The target is a bacterial DUF2384 domain-containing protein, and the chain used here may represent just one domain of it. Its binding site is a helical surface where nonpolar and aromatic side chains lie among charged and polar ones.

Target sequence: MQSLKNEIITPEMKEIKLMIAQTVAQRNSLKKQMQNWYDEHPREHFPSMRDLMLVDATLSKLDSFYKRLWDYNNL

The starting design is a minibinder of 74 residues: SRRRLREVARRNRRLMRERVRAAGAPPEQALIVALIFVSEMLDGLDPNESREVLLEYTAGLKGVDEALAERAAQ

The predicted pose of the binder on its target:
């Protein structure tokens, strides 16, 4: 993959980016479920709130790991 | 040490499959379980030792993702 900055992007970095995309898709799906839940049940706790929190934490860990790979390969 | 990392990664890939199966979750939750598991296994992994471990984990995730796609196609 060519970049205007001449970044080094390795196969493992591409794999992490795919995991990030999958996690974002799951987060977006859970956020939509949460929105629909509170539209129908405005005073009830969203049953999958823990899953949403875990997915957000997962995304943070994947982002951090991608940055570490980027630093390892480019700095 | 590289051989040990591959052995650990393969064991963790098998545990990923077991964790997903044990959850008994609908297909849409299976990938969430697998992603959470992978993120936990990345804690403490050194980037300079990560290539083969990541390949095992991504192979595991691709297997889960392919199974979900097959179910959606019926």
């Amino acid at each position: 993959m060519q970049s205007l900055k001449n970044e080094i992007i390795t196969p493992e970095m591409k794999e992490i980016k795919l995991m990030i995309a999958q996690t974002v898709a799951q987060r977006n799906s859970l956020k939509k479920q949460m929105q629909n839940w509170y539209d129908e049940h405005p005073r009830e706790h969203f049953p999958s709130m823990r899953d949403l929190m875990l997915v957000d934490a997962t995304l943070s860990k994947l982002d951090s790991f991608y940055k570490r790979l980027w630093d390892y390969n480019n700095l | 040490s590289r051989r040990r990392l591959r052995e650990v990664a393969r064991r963790n890939r098998r545990l990923m499959r077991e964790r997903v199966r044990a959850a008994g979750a609908p297909p849409e939750q299976a990938l969430i379980v697998a992603l959470i598991f992978v993120s936990e296994m990345l804690d403490g992994l050194d980037p300079n030792e990560s290539r083969e471990v990541l390949l095992e984990y991504t192979a595991g995730l691709k297997g889960v993702d392919e199974a979900l796609a097959e179910r959606a196609a019926q």

All structures and effects described here come from computation, with variants judged on their modelled interfaces and not by experiment.

The binder meets the site with its second helix, its third helix and the loop between them. The target offers I16, M19, L54, V55, F65 and Y72 as surfaces for packing, with E12, E15, K61 and R68 as charged neighbours. Each variant is made from the template, meaning the best design so far, and is compared with it.

What happens when L45S puts a small polar residue in the binder's loop? The mutation is predicted to destabilize the complex. Binder L45 rests against target F65, and its backbone forms a hydrogen bond with target R68. With serine, the binder cannot be placed reliably. Serine has the same backbone groups but little nonpolar surface, so losing the cover over the aromatic ring is the likely cost. The starting design remains the template.

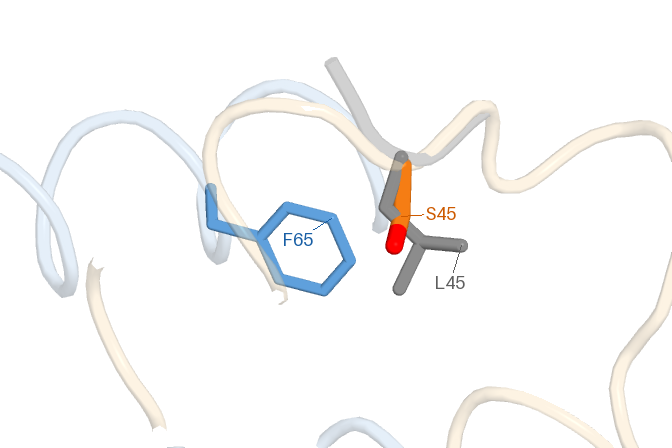
Binder mutation L45S is shown beside target F65, with the old side chain in gray, the new one in orange and target residues in blue. Dashes in these pictures mark polar contacts in a single prediction; some don't hold up in repeat predictions, and the text doesn't count them.

How does the design fare with R51L, in the third helix? The modelled interaction gets much weaker. Binder R51 lies against target E12 and forms a salt bridge with it, whereas the variant has no well-defined binding position. Leucine is shorter and uncharged, which probably makes it a poor partner for this acidic part of the site. Arginine stays.

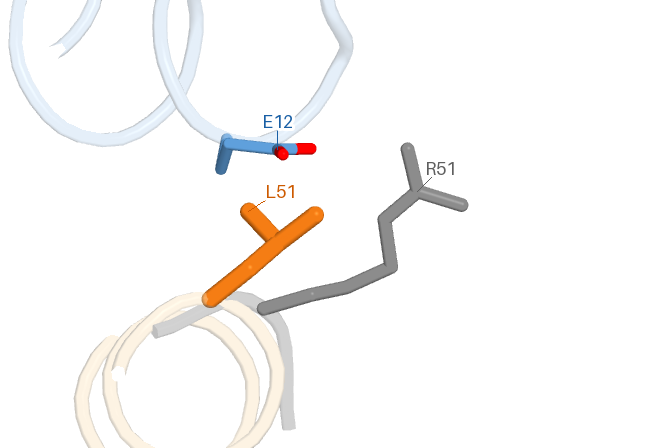
R51L is shown near target E12, with the variant laid onto the template's pose.

What does L54H do, one turn farther along that helix? Its predicted effect is strongly negative, and leucine is retained. Binder L54 sits among target E12, I16 and F65, and no dependable arrangement emerges once it is replaced. A rigid, polar histidine ring plausibly fits this largely nonpolar patch badly, since burying its nitrogens without hydrogen-bond partners is costly.

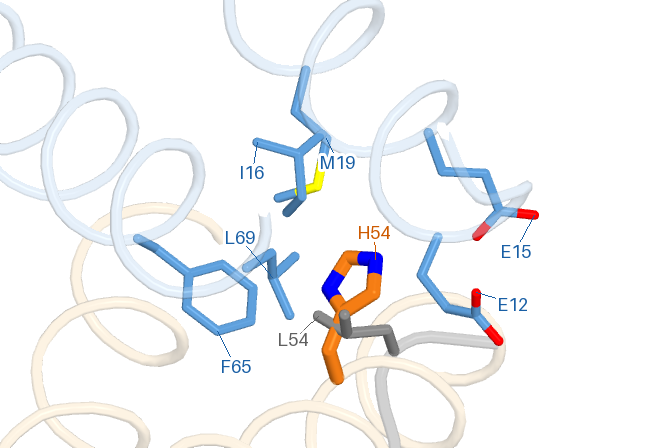
Binder L54H is shown among target E12, E15, I16, M19, F65 and L69.

What follows from D43S, near the end of the second helix? It is predicted to stabilize the complex greatly, and the variant becomes the template. Binder D43 forms a salt bridge with target K61. S43 instead has a backbone hydrogen bond with target R68, while binder S39 gains contact with target L62. A small neutral residue may let this end of the helix settle more comfortably. A salt bridge need not be a net gain, because both charges must give up some water to form it.

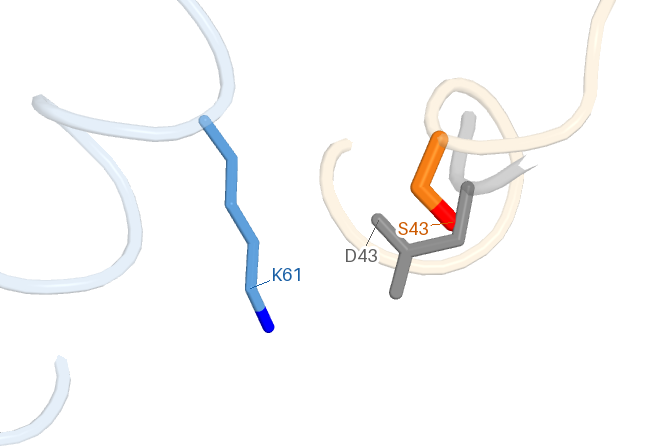
D43S is shown with target K61.

With S43 in place, what is the effect of E40L in the same helix? The mutation is predicted to be highly deleterious and is dropped. Binder E40 only grazes target K61, yet the leucine variant lacks a reliable docking position. So marginal a contact does not explain so large an effect.

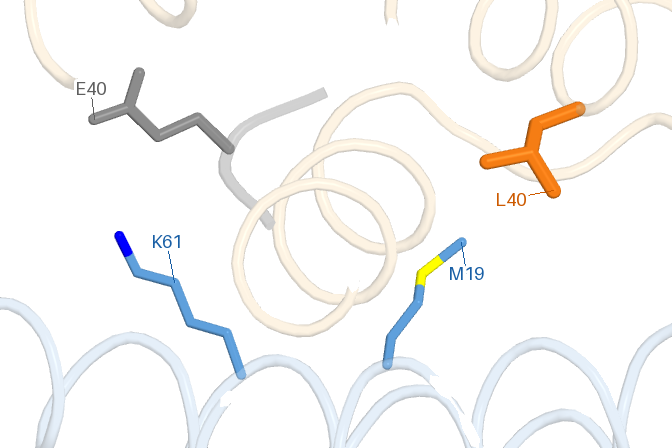
E40L is shown with target M19 and K61, with the variant superimposed on the template's pose.

How does the third helix respond to R51E+T58I+D65P? The modelled interaction becomes far weaker, and none of these mutations is kept. In the template, binder R51 pairs with target E12, binder T58 hydrogen-bonds to target E15, and binder D65 brushes target Q22. The variant's placement is uncertain. Glutamate could repel target E12, isoleucine lacks threonine's hydroxyl, and proline tends to disrupt helices, but their shares of the loss cannot be separated.

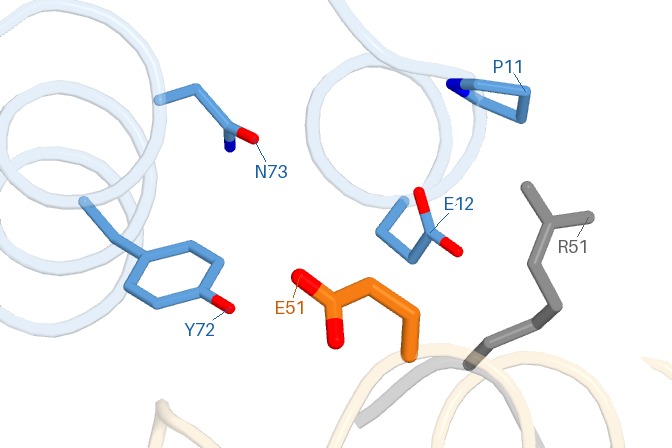
R51E is shown with target P11, E12, Y72 and N73, with the variant laid onto the template's pose.

What if the loop carries P47E? This is predicted to destabilize the complex severely, so the template is unchanged. Binder P47 nestles against target R68 and Y72, while glutamate leaves the binder without a clear seat. Although an acid might seem a natural partner for arginine, proline's compact ring and restricted backbone probably matter more here.

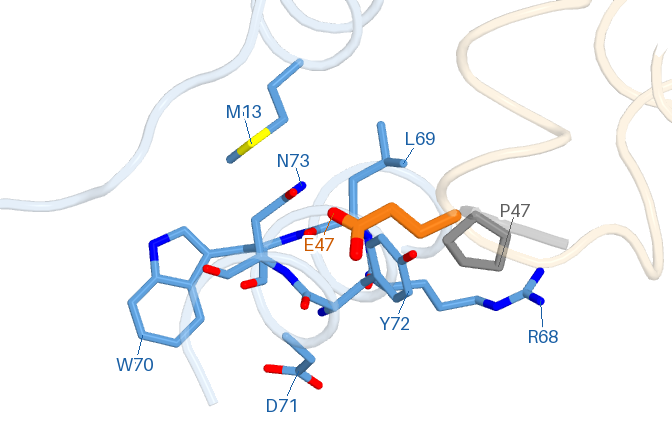
P47E is overlaid on the template's pose, with nearby target residues including R68, L69 and Y72.

What comes of I36S+V38K+S39Y, all in the second helix? The predicted effect is very negative, and the set is discarded. Binder I36 contacts target L54, binder V38 contacts target M19, and binder S39 fits against target T58, K61 and L62. No trustworthy arrangement is found for the variant. Lost nonpolar surface, a charge beside methionine and added bulk are all possible causes, and this variant cannot distinguish among them.

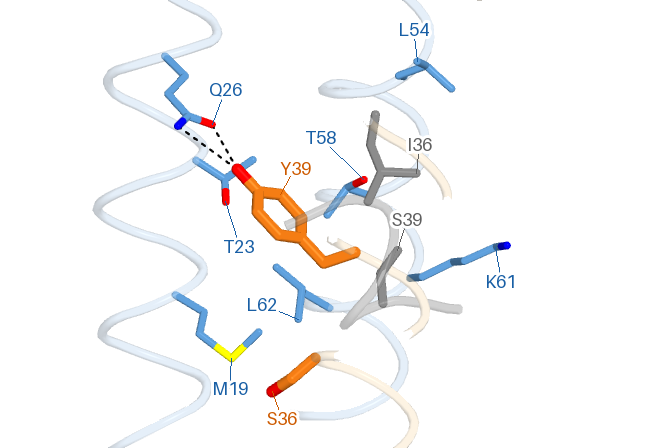
S39Y and I36S are shown with target M19, T23, Q26, L54, T58, K61 and L62.

Where does S39D leave the design? It is predicted to be about neutral, and the template keeps serine. Binder S39 lies against target T58, K61 and L62, whereas D39 makes a salt bridge with target K61 and the binder adopts a different pose. The new charge pair may roughly repay what the old arrangement provided.

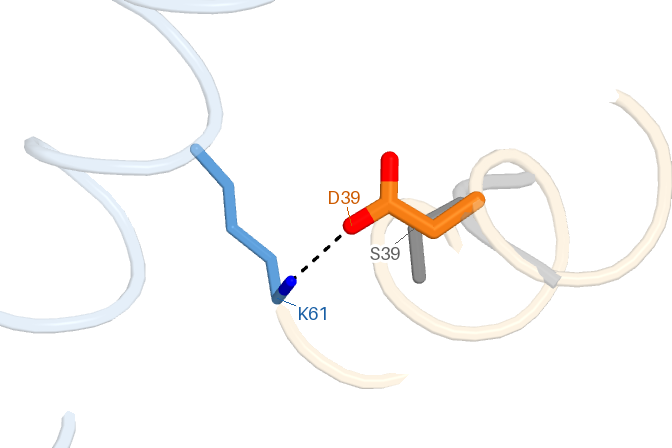
S39D is shown with target K61, with the template binder laid onto the new pose.

And what does S39Y do by itself? The modelled interaction weakens sharply, so serine again stays. Its fit against target T58, K61 and L62 gives way to an unresolved binding position. Because the fairly small aspartate is tolerated, tyrosine's bulk is the likely problem. This mutation could be enough to account for the result of I36S+V38K+S39Y, though that does not show the other two to be harmless.

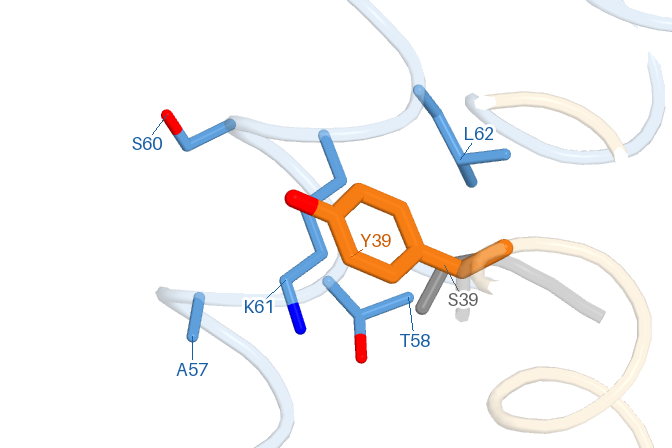
S39Y is overlaid on the template's pose beside target A57, T58, S60, K61 and L62.

What is the result of I36A, one turn earlier in the second helix? It is predicted to be strongly beneficial and joins D43S in the template. Like isoleucine, binder A36 touches target L54, and binder I32 now reaches that leucine too. Meanwhile, binder L35 loses contact with target T23, and binder T58 loses its hydrogen bond to target E15. These exchanges alone do not explain the gain. Alanine favors helices and takes up less room than branched isoleucine, so it may let the helix sit better against the target.

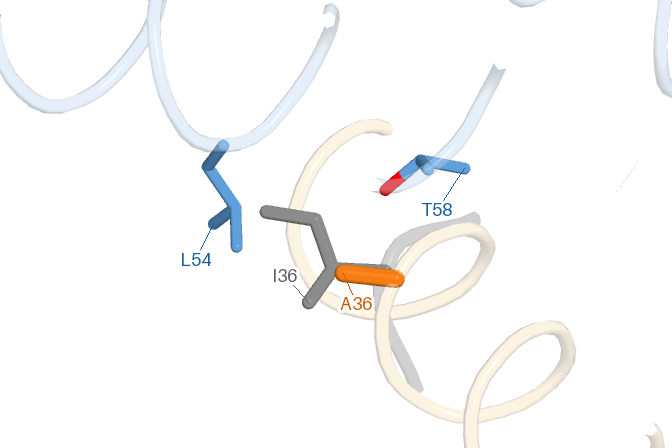
I36A is shown with target L54 and T58.

How does this template take L45Y in the loop? The predicted effect is large and negative, and leucine is kept. Binder Y45 makes only glancing contact with target F65 and lacks leucine's backbone hydrogen bond to target R68. Binder S43 also loses its bond to that arginine, and binder P47 parts from target Y72. A new contact between binder L31 and target Q26 apparently cannot compensate. The larger ring seems to disturb the seating of the whole loop.

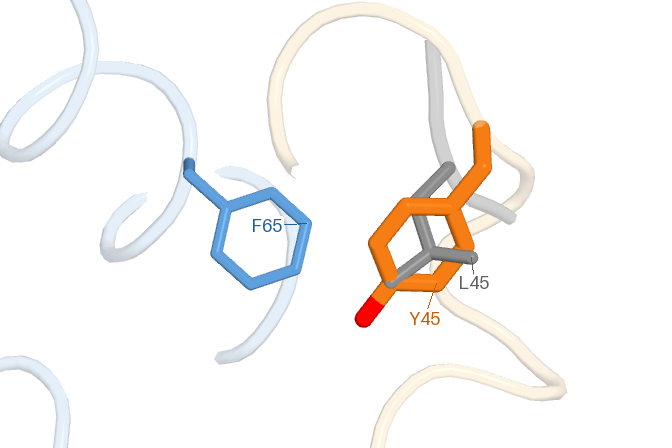
L45Y is shown beside target F65.

What about reversing a charge in the second helix with E40R? This is predicted to destabilize the complex greatly and is not carried forward. Binder E40 has just a faint contact with target K61, and the arginine variant cannot be positioned with confidence. Repulsion from that lysine is conceivable, but would not account for E40L. Together, the two variants suggest that glutamate contributes something the contacts do not reveal, perhaps a favorable charge balance.

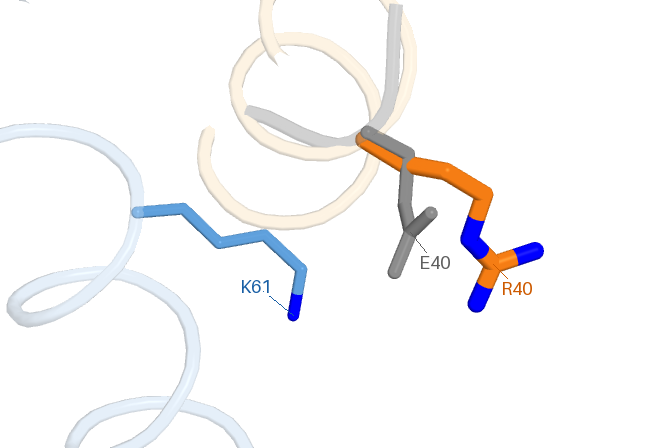
E40R is shown near target K61.

How does L45F compare with the template? The modelled interaction is much weaker, so leucine remains. Binder F45 retains the backbone hydrogen bond to target R68 but no longer lies against target F65, and binder S43 loses its own bond to target R68. With serine, tyrosine and phenylalanine all disfavored, the position appears to need leucine's size and shape as well as its nonpolar character.

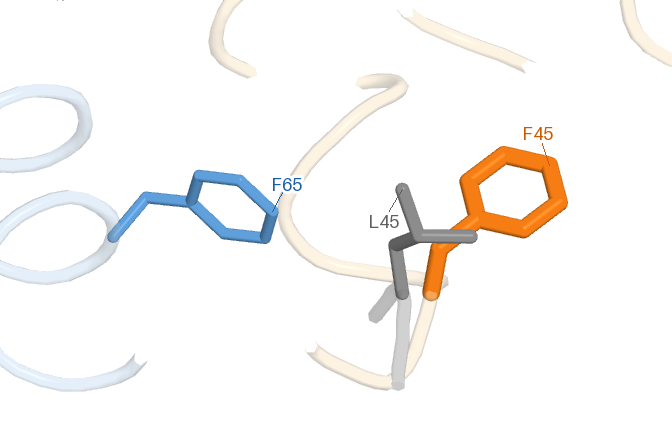
L45F is shown next to target F65.

What happens when P47N brings a neutral amide into the loop? It is predicted to be severely deleterious, and proline is retained. Binder P47 leans on target R68 and Y72, while the variant has no dependable placement. Since asparagine and glutamate fare alike, charge is unlikely to be the main issue, and loss of the proline ring is the simpler explanation.

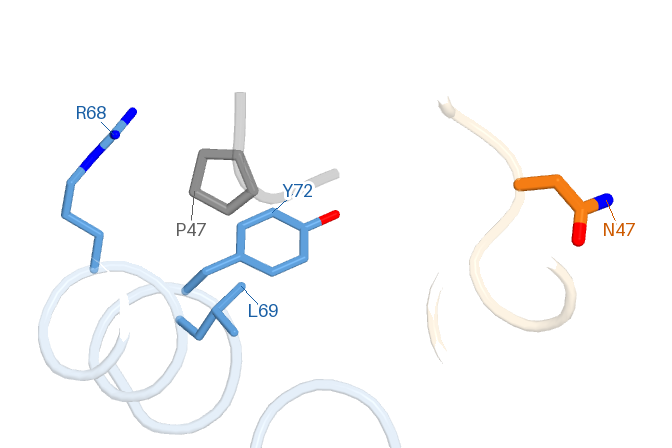
P47N is shown with target R68, L69 and Y72, with the variant superimposed on the template's pose.

What is the combined effect of P26N+Q29N+N48D, in the second helix and the loops on either side? The modelled interaction is essentially unchanged, and the template stays as it is. Binder position 26 has no lasting target contact with either residue. Binder Q29 lies against target D51 and hydrogen-bonds to it, whereas the shorter N29 scarcely reaches it. Binder position 48 touches target Y72 as either amide or acid. These positions look tolerant, although opposing effects could be cancelling.

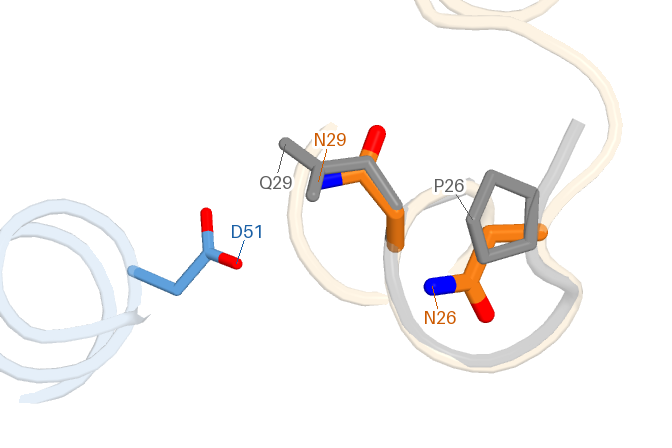
Q29N and P26N are shown with target D51.

What does D46R+D65F+R71I do across the loop and third helix? The combination is predicted to stabilize the complex and becomes the template. Binder D46 only skims target R68, while R46 makes a backbone hydrogen bond with it. Binder D65 hydrogen-bonds to target Q22, while the new phenylalanine lies against both target M19 and Q22. Binder position 71 makes no persistent contact before or after. The pose also shifts: binder L31 meets target Q22 and Q26, and binder L35 regains target T23. In exchange, binder Q29 loses its hydrogen bond to target D51, and binder I32 leaves target L54 and V55. An aromatic ring against methionine is a plausible source of the gain, but no single mutation can be credited.

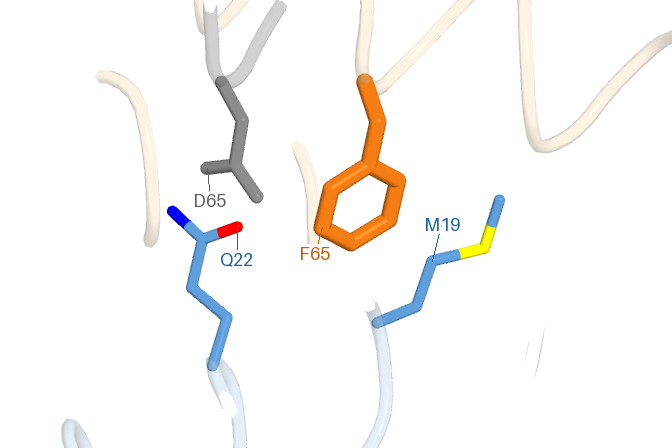
Binder D65F is shown with target M19 and Q22, with the previous template laid onto the new pose.

The best design overall carries I36A+D43S+D46R+D65F+R71I. Its interface is modelled with confidence, and its predicted interaction is far stronger than that of the starting design.

Final sequence: SRRRLREVARRNRRLMRERVRAAGAPPEQALIVALAFVSEMLSGLRPNESREVLLEYTAGLKGVFEALAEIAAQ

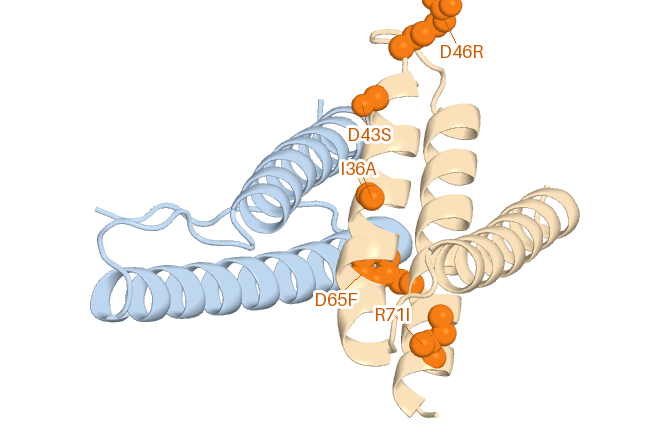
The whole final complex is shown with the target in pale blue, the binder in pale orange and the side chains that differ from the start as orange spheres.

Against this target, the predictions favor two helices with a mostly nonpolar contact face. In the final model, binder L31, I32, L35, V38 and L42 cover a stretch that includes target Q22, Q26, V55, T58, L62 and F65. On the third helix, binder L54 meets target R68 and L69, binder T58 meets target E12 and I16, and binder Y57, L61 and F65 together cover target F65, M19 and Q22. Small residues are preferred along one side of the binder's second helix: alanine at 36 against target L54, and serines at 39 and 43, which both end up hydrogen-bonded to target K61. Aspartate is also tolerated at binder position 39.

In the binder's loop, the predictions favor leucine at 45 against target F65 and proline at 47 beside target R68. They also favor keeping binder E40, whose role is unexplained, and binder R51, which lies against target Y72 in the final pose after pairing with target E12 in earlier ones. Binder R46, F65 and I71 are supported only as a set. The binder changes they disfavor are a bulky ring at 39, a small polar or aromatic residue at 45, histidine at 54, and giving up E40, P47 or R51.